A glutamate set beside a largely hydrophobic stretch of helices marks this binding site on an archaeal rubrerythrin diiron-binding domain-containing protein. Structures and outcomes alike are computed, with every effect on binding drawn from predicted interfaces rather than measured.

Target sequence: MNMDSSSGKSSLSGREFGKVREDILRKTIRMKEKIGNRYNLMSQESNMDNVKSILRNLAQQELEDKALIEKLIKAGKTAYNTPISDVRDYEMLDHLISDDLEHVSANDLNGVLLSAIKTTKDLHNLLELMSKEYTEPEISGVLNMLAQHELRNKGKIEELYEEFVNKNYW

Starting binder, a 67-residue minibinder: NSSSSSDFRLIPAIELLIDALKFLRSSGSDPNSEPFKKAKAIIRRMIDRLGGNSPITKALREELDSI

Here is the predicted structure of the unmutated complex.
């Protein structure tokens, strides 16, 4: 018996996209939690106060993002699209990031920050690309919102890198 | 499995992007379109940055290839 008749298709599209939207948000929460926890561990492993402070700031950034996304899930689809109108990619440090970045210890903050900038740029670019390919506003909207969040995070990491470099220069 | 600092950000990012691409395909997107091929290629380069032949890297490659 075919139970997927026409009456459910428009409602199922909204319900099905709501389910996909929630799944994307929950996977993003999981990502932010893993990254934030890793930054906290690296902070505990470092012997330098300035490195510990920067790593804790990075962890806090990820955990704040997690909390915001948890609020979006609780609010449902009525709050899925909050535009971020002034976020831009100034690419201040893009000449320093490459596909050949080497793995570094928690005590090599320079490499950690450049790797984070590279990953947030890649994630932003791909989320933005995918958001343009979805026609359903609930999915396109959440992907675009996440893309803008990653771009804002890239900017914050770039500021921390500049502070680190300038503090140790001269 | 592989390098420490890059892996902890890359793996969850790749997992998220693979799921988004799977849904894009199931929504009727043409896998031969330029945007779809570009997205798949970018995800593959992210997987390649993990390096090695660890079980997670192989699983991610297989999952991407199935899309």
């Amino acid at each position: 018996m075919n139970m997927d008749s026409s009456s459910g298709k428009s409602s199922l599209s909204g319900r099905e996209f709501g389910k996909v939207r929630e799944d994307i948000l929950r996977k993003t929460i999981r990502m932010k939690e893993k990254i934030g926890n890793r930054y906290n561990l690296m902070s505990q492993e470092s012997n330098m106060d300035n490195v510990k402070s920067i790593l804790r700031n990075l962890a806090q950034q990820e955990l704040e993002d997690k909390a915001l996304i948890e609020k979006l899930i609780k609010a449902g689809k009525t709050a899925y699209n909050t535009p971020i109108s002034d976020v831009r990619d100034y690419e201040m440090l893009d000449h320093l990031i490459s596909d050949d970045l080497e793995h570094v210890s928690a005590n090599d903050l320079n490499g950690v920050l450049l790797s984070a900038i590279k990953t947030t740029k890649d994630l932003h670019n791909l989320l933005e690309l995918m958001s343009k390919e979805y026609t359903e506003p609930e999915i396109s909207g959440v992907l675009n919102m996440l893309a803008q969040h990653e771009l804002r995070n890239k900017g914050k990491i770039e500021e921390l890198y500049e502070e680190f470099v300038n503090k140790n220069y001269w | 499995n592989s390098s420490s600092s890059s892996d902890f950000r890359l793996i969850p990012a790749i997992e998220l992007l693979i799921d988004a691409l799977k849904f894009l395909r199931s929504s009727g997107s043409d896998p031969n379109s330029e945007p779809f091929k570009k997205a798949k290629a970018i995800i593959r380069r992210m997987i390649d940055r993990l390096g090695g032949n660890s079980p997670i890297t192989k699983a991610l490659r297989e999952e991407l290839d199935s899309i």

The glutamate is the target's Glu62, which forms a salt bridge with binder Arg9. The binder's first helix runs from there across the target's Leu123, Leu126 and Leu127 toward Tyr134, while its second follows the target from Lys118 to Glu133. All mutations are in the binder, and each candidate is made from and compared with the current lead, initially the starting design.

## Candidate 1

Leu17Met/Leu24Gln/Arg49Ser comes out far behind in the prediction, with no reliable pose. In the lead, Leu17 rests against the target's Leu123, Leu126 and Leu127, Leu24 meets its Glu133 and Tyr134, and Arg49 pairs with its Asp122. Altered hydrophobic packing and the missing charge could both contribute.

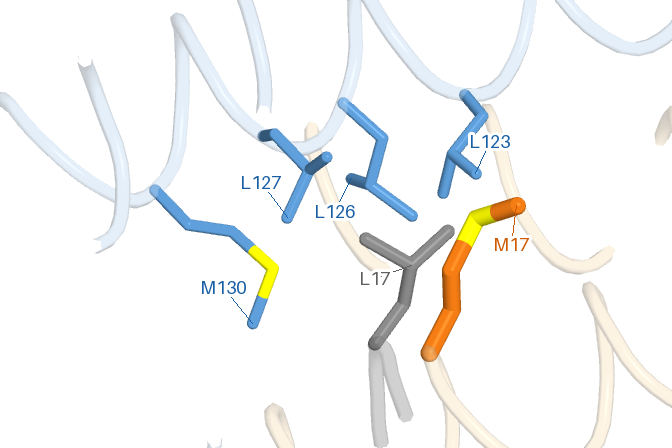
Leu17Met near target Leu123, Leu126, Leu127 and Met130, with the old side chain gray, the new one orange and target residues blue. The close-ups each come from a single predicted structure, whose polar contacts are dashed; only those that persist from model to model count as bonds in the text.

## Candidate 2

Ser6Glu/Phe23Leu is predicted to bind more tightly and becomes the current lead. Glu6 hydrogen-bonds to the target's Ser115, which Ser6 only grazed. Leu23 gives up the ring's contact with target Phe17 but keeps Val20, adds Ile24 and makes a backbone hydrogen bond to Tyr134. Binder Leu16 also reaches target Lys27. Either mutation could supply the gain.

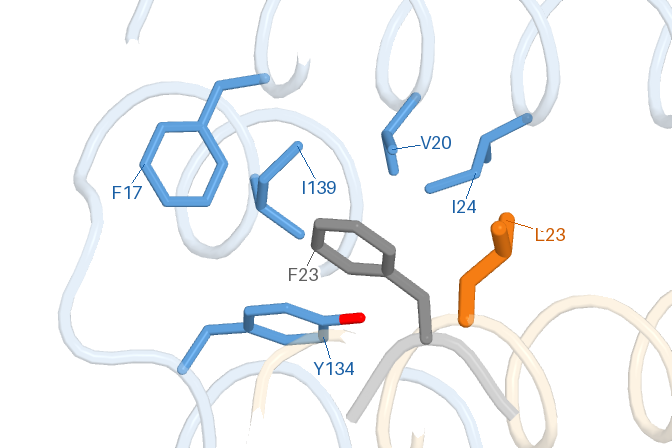
Phe23Leu among target Phe17, Val20, Ile24 and Tyr134.

## Candidate 3

Phe8Leu/Leu17Trp/Leu50Ile is predicted to be very damaging, and its placement is uncertain. Phe8 normally lies against the target's Ile35, Arg38, Tyr39 and Met42, whereas Leu50 hardly reaches the target. Tryptophan may be too bulky for the leucine cluster facing position 17, although its effect is not isolated.

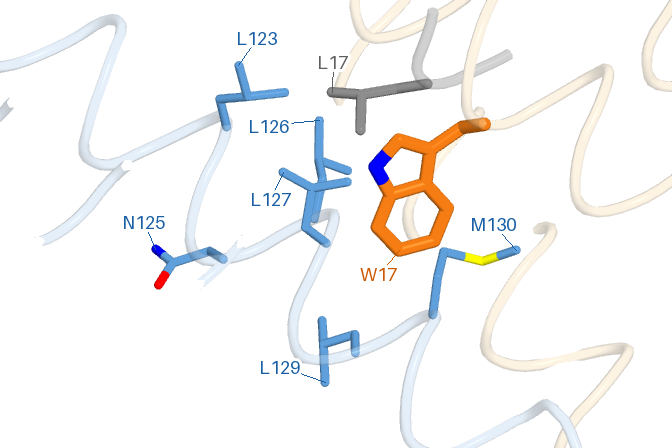
Leu17Trp beside target Leu123, Leu126, Leu127 and Met130.

## Candidate 4

Arg9Leu/Leu23Phe/Arg49Lys falls far behind in the prediction and has no dependable pose. Leucine can reproduce neither Arg9's salt bridge to target Glu62 nor its hydrogen bond to Tyr39, making it a likely liability. Lys49 preserves the charge that paired with target Asp122, and Phe23 restores the starting residue.

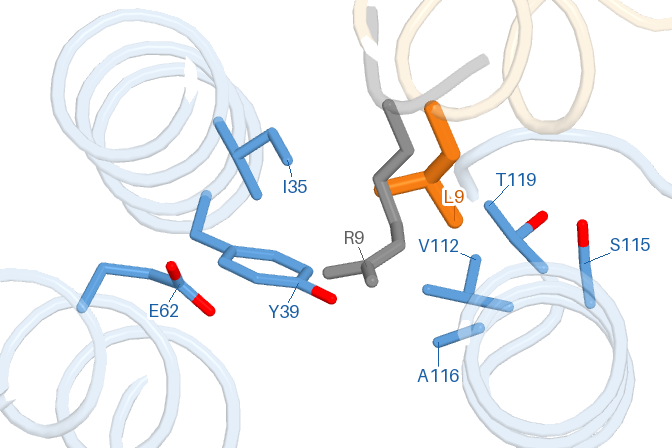
Arg9Leu near target Ile35, Tyr39 and Glu62.

## Candidate 5

With Phe8Tyr/Arg9Gly/Leu17Tyr, predicted binding is much weaker, and no clear arrangement emerges. Glycine removes the side chain that reached target Glu62 and may loosen the first helix. The tyrosines add hydroxyl groups at hydrophobic contacts, one of them facing the target's leucine cluster.

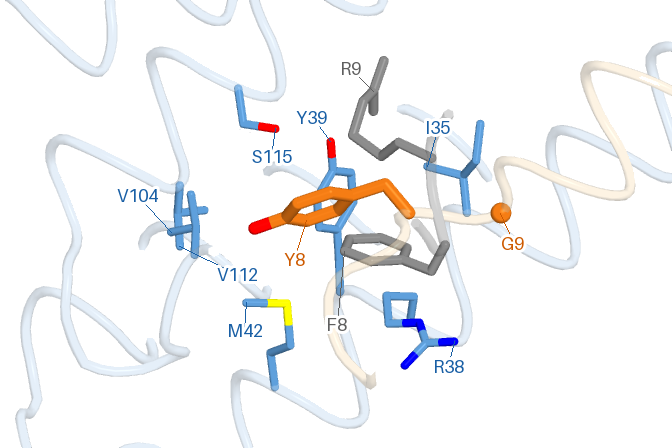
Phe8Tyr and Arg9Gly near target Ile35, Arg38, Tyr39 and Met42.

## Candidate 6

Asp7Tyr/Leu17Phe/Ile43Trp is predicted to be strongly harmful, leaving the complex ill defined. Asp7 has no persistent target contact, but Leu17 and Ile43 both touch the target's Leu126. Enlarging both to aromatics plausibly crowds the place where the two binder helices meet the target.

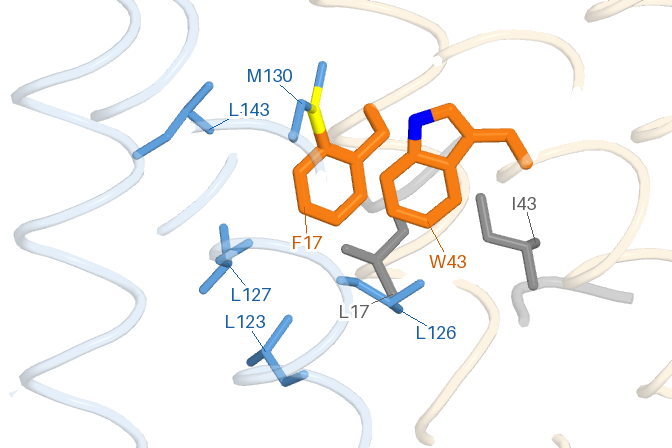
Leu17Phe and Ile43Trp around target Leu123, Leu126 and Leu127.

## Candidate 7

Asp7Glu/Ala13Tyr/Ser29Thr comes out far behind, with no trustworthy predicted pose. The mutations at 7 and 29 are conservative and fall in loops with little target contact. Ala13 only brushes the target's Met31 and Thr119, but the gap there may be too small for a rigid tyrosine ring.

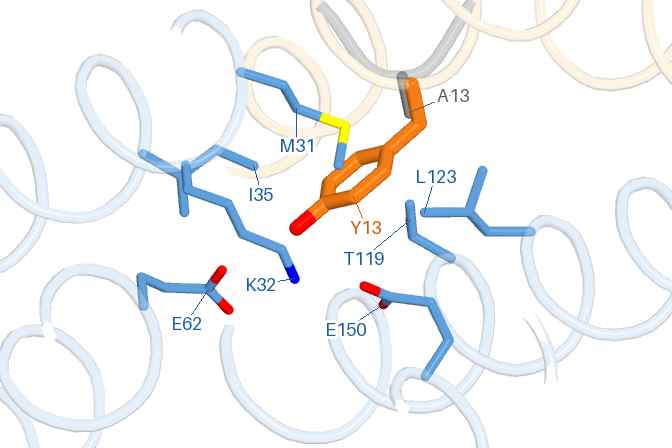
Ala13Tyr, laid onto the earlier design's pose, near target Met31, Thr119 and Leu123.

## Candidate 8

Pro12Gly/Leu17Arg/Leu23Val is predicted to bind far more weakly and cannot be placed with confidence. Glycine strips away the ring that touched target Met31 and Ile35, valine shortens the reach toward Val20 and Ile24, and arginine brings a charge to the leucine cluster. Burying that charge is probably costly.

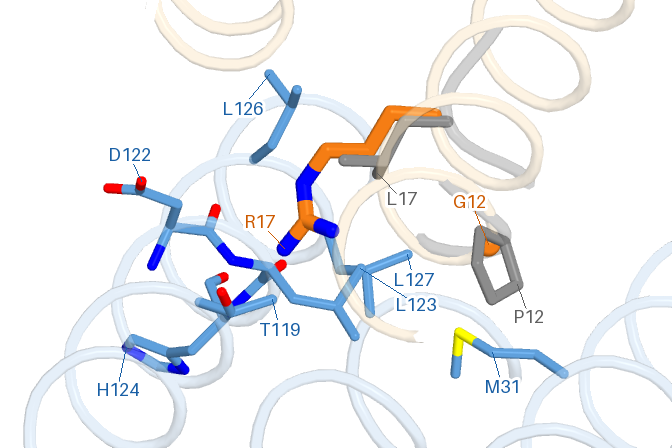
Leu17Arg and Pro12Gly, laid onto the earlier design's pose, near target Met31, Leu123, Leu126 and Leu127.

## Candidate 9

Glu6Thr/Phe8Tyr comes out behind in the prediction, without a settled pose. Threonine replaces the glutamate bonded to target Ser115, and tyrosine extends the ring lying against Arg38, Tyr39 and Met42. The added hydroxyl may fit poorly, but the two effects cannot be separated.

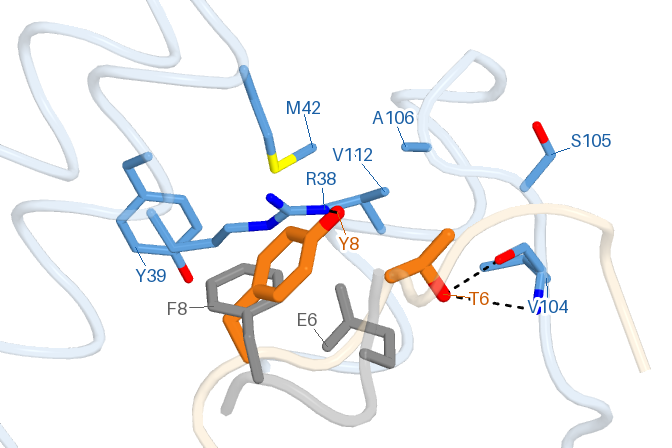
Phe8Tyr and Glu6Thr near target Arg38, Tyr39, Met42 and Val104.

## Candidate 10

Glu6Arg/Gly51Lys is predicted to be tolerated, about level with the current lead, which is retained. Arg6 loses the hydrogen bond to target Ser115 and only skims Glu102 and Val104, while Lys51 finds no lasting partner. Binder Asp7 now bonds to Ser115, which may compensate.

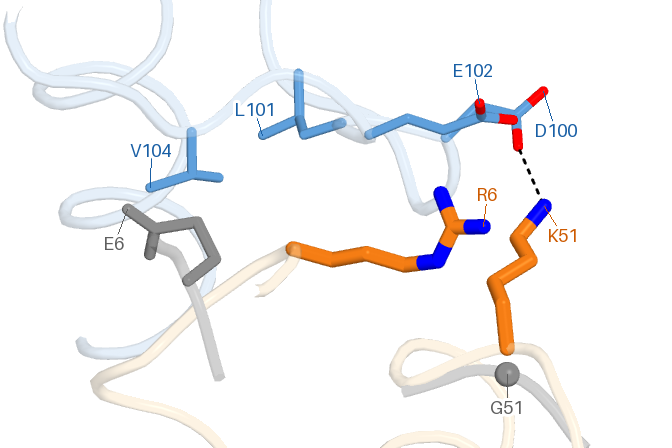
Glu6Arg and Gly51Lys near target Glu102 and Val104, with the old binder laid onto the new pose.

## Candidate 11

Arg9Lys/Gly28Tyr is predicted to be highly damaging and yields no reliable pose. Lysine keeps the charge that paired with target Glu62, though with a shorter reach. Gly28 has no steady target contact, so contacts say little here; its loop may depend on backbone angles that suit tyrosine poorly.

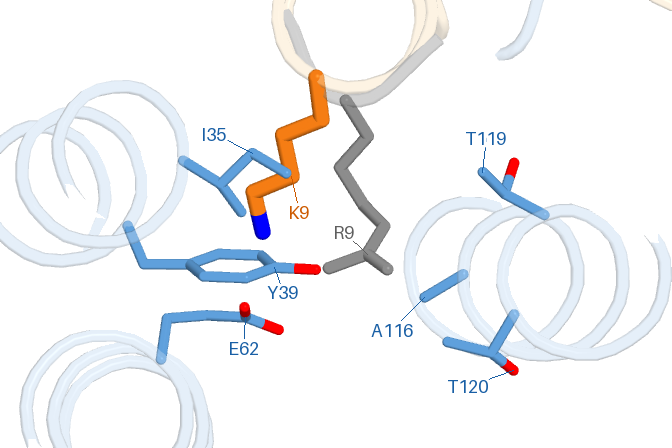
Arg9Lys, laid onto the earlier design's pose, near target Tyr39, Glu62 and Thr120.

## Candidate 12

Glu6Asn/Gly28Asn/Arg45Tyr is predicted to bind more weakly. Asn6 touches target Glu102 and holds Ser115 through a backbone hydrogen bond, and the previously unengaged position 28 bonds to the backbone of target Ser10. Tyr45 bonds to target Asp99, which Arg45 scarcely reached, and contacts Lys118. These added contacts do not explain the decline.

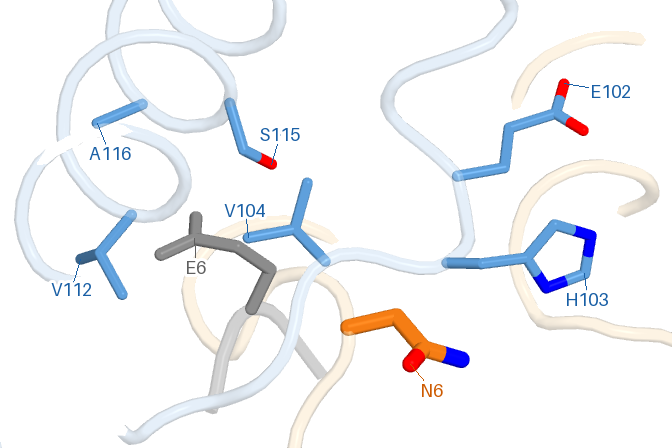
Glu6Asn near target Glu102, His103 and Ser115.

## Candidate 13

Arg9His/Leu50Met lands far behind in the prediction, with its pose unresolved. Leu50 makes only glancing contact with target His103, so suspicion falls on position 9. Histidine is shorter than arginine and mostly neutral, and probably cannot sustain the salt bridge to target Glu62.

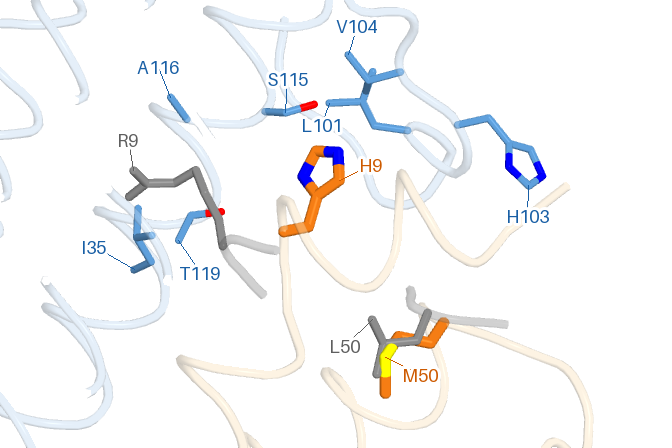
Arg9His and Leu50Met near target Ile35, His103, Ala116 and Thr119.

## Candidate 14

Arg9Lys/Ala20Ile comes out far ahead in the prediction and becomes the current lead. Lys9 retains the target's Glu62 and Ile35, exchanging Tyr39 and Ala116 for contact with Thr119 and a hydrogen bond to Thr120. Ile20 meets target Ile24, whereas alanine touched Met130, and may better fill this hydrophobic groove.

Elsewhere, binder Pro12 shifts from target Met31 to Lys34, Ser29 bonds to target Tyr134 and Ala39 reaches target Leu126. Binder Glu6 and Lys38 lose their packing against target Ser115 and Leu129. Arg9Lys also appeared in candidate 11, so the accompanying mutation evidently matters, but lysine's own contribution remains unknown.

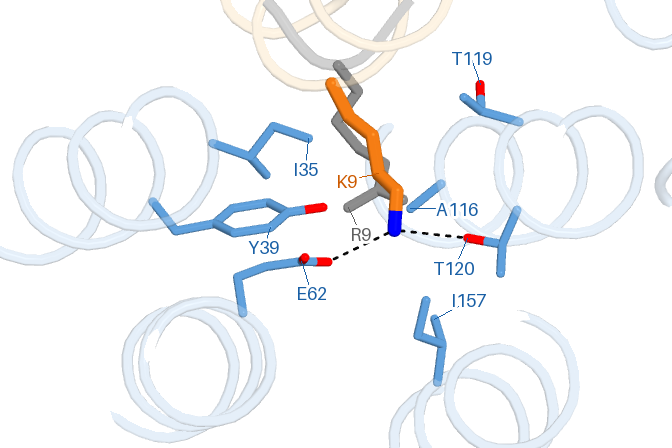
Arg9Lys near target Ile35, Glu62, Thr119 and Thr120.

## Candidate 15

Glu6Lys/Leu24Phe/Lys38Glu is predicted to be harmless but no improvement, and is not carried forward. Phe24 keeps leucine's contacts with the target's Met130, Tyr134 and Leu143 and adds Ile139. Glu38 settles against target Leu129, while Lys6 stays peripheral. Any gain may be offset as binder Asp19 loses its salt bridge to target Lys27 and Ile20 leaves target Ile24.

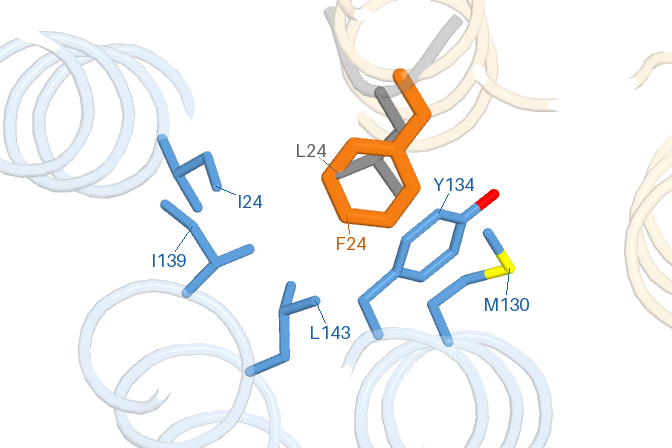
Leu24Phe among target Met130, Tyr134, Ile139 and Leu143.

## Candidate 16

Leu16Ser/Leu24Lys is predicted to be severely harmful, and no convincing pose remains. Leu16 covers the target's Lys27, Thr28 and Met31, a surface too broad for serine. Lysine at 24 would carry a charge toward target Met130, Tyr134 and Leu143. Both mutations probably sacrifice hydrophobic burial.

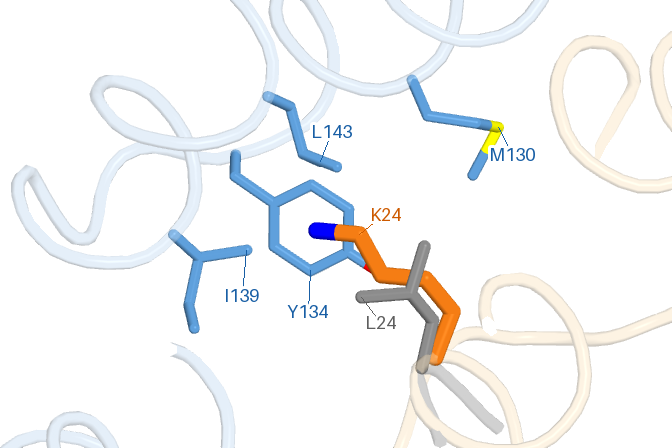
Leu24Lys, laid onto the earlier design's pose, near target Met130, Tyr134 and Leu143.

## Candidate 17

Phe8Val/Ser27Leu/Pro35Arg is predicted to be advantageous and becomes the current lead. Val8 keeps the target's Arg38, Tyr39 and Met42, losing only Val112. Where serine just grazed target Val20, Leu27 nestles among Leu12, Phe17, Val20 and Ile139. Arg35 turns proline's simple contact with target Glu133 into a salt bridge and lies along Leu129 and Lys132.

Binder Ser33 also bonds to target Glu133, and Phe36 reaches target Met130. The filled hydrophobic patch and the new charge pair are both plausible sources of the gain.

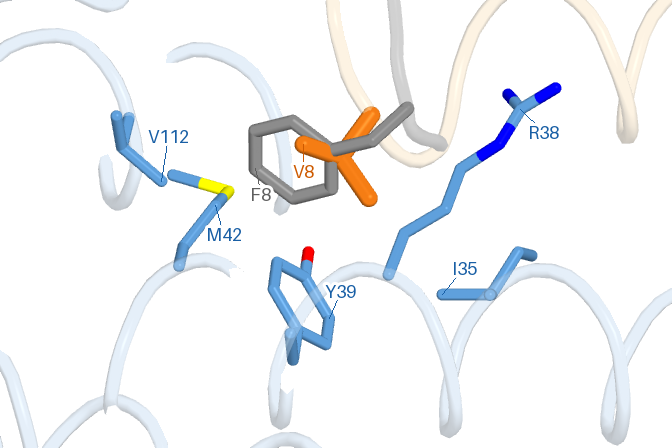
Phe8Val beside target Arg38, Tyr39, Met42 and Val112.

## Candidate 18

Ala13Met/Asp19Glu/Leu50Gln comes out behind in the prediction. Met13 adds the target's Met31 and Thr119 to alanine's contact with Leu123, Glu19 still touches target Lys27 but loses the salt bridge, and position 50 stays unengaged. Despite some new contacts, binder Leu17 leaves target Leu127, and Leu23 leaves target Asp23 and Lys27. Methionine may be wedging the helix out of its preferred position.

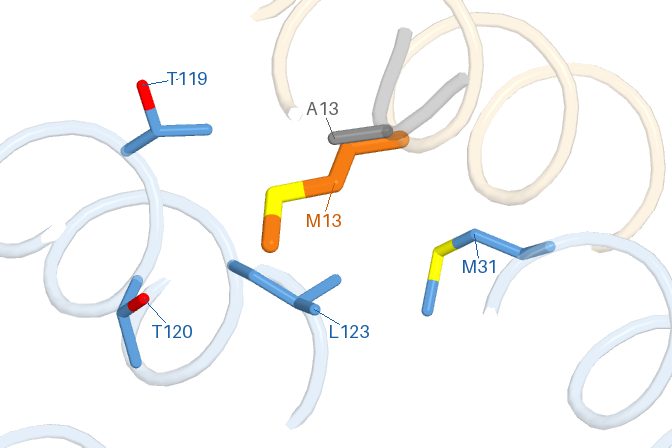
Ala13Met among target Met31, Thr119, Thr120 and Leu123.

## Candidate 19

Leu23Tyr/Leu27Thr is predicted to bind much more weakly, and the pose shifts. Leu23 lay against the target's Asp23, Ile24 and Lys27, and Leu27 filled the patch around its Phe17, but neither replacement holds a steady contact. Binder Leu24, Ser29 and Phe36 also lose target Leu143, Tyr134 and Met130, respectively. The two leucines together appear to secure this end of the helix.

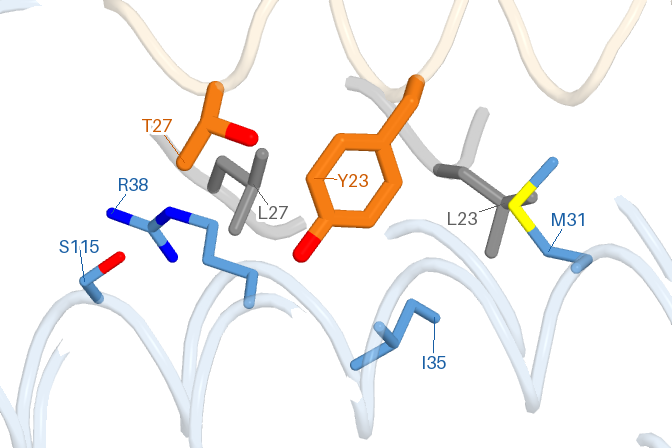
Leu23Tyr and Leu27Thr, with the old binder laid onto the new pose and target Met31, Ile35, Arg38 and Ser115 drawn.

## Final design

Candidate 17 is the best overall. It carries Ser6Glu/Phe8Val/Arg9Lys/Ala20Ile/Phe23Leu/Ser27Leu/Pro35Arg, has a confidently modelled interface and comes out far ahead of the starting design in the prediction.

Final binder: NSSSSEDVKLIPAIELLIDILKLLRSLGSDPNSERFKKAKAIIRRMIDRLGGNSPITKALREELDSI

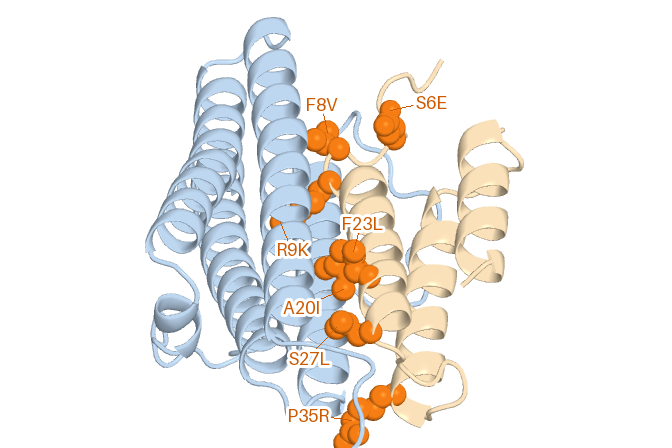
The final complex, with the target pale blue, the binder pale orange and side chains that differ from the start as orange spheres.

## What the target wants

Every candidate combines mutations, so preferences at single positions are inferences. The predictions favor a long, positive side chain at binder position 9, where the final lysine pairs with the target's Glu62 and Glu150 and bonds to Thr120.

They also favor a continuous hydrophobic face on the first helix. Binder Leu16 covers target Met31, Leu17 sits in the leucine cluster, Ile20 and Leu23 meet target Ile24, Leu21 and Leu24 meet target Met130, and Leu27 fills the patch around target Phe17. Position 24 also accepts phenylalanine, valine suffices at 8, and small alanine is favored at 13.

On the second helix, the preferred design places Ala39, Ile42 and Ile43 against target Leu126, flanked by Arg35 and Arg49 pairing with target Glu133 and Asp122. Binder Glu15 and Asp19 complement the target's Lys34 and Lys27.

The predictions argue against replacing Leu17, removing the charge at 9, enlarging 13, or putting polar residues at 16, 24 or 27, and both candidates that replace Gly28 fall behind. Extra contacts at the edges bring no assured predicted benefit, and position 6 tolerates either charge.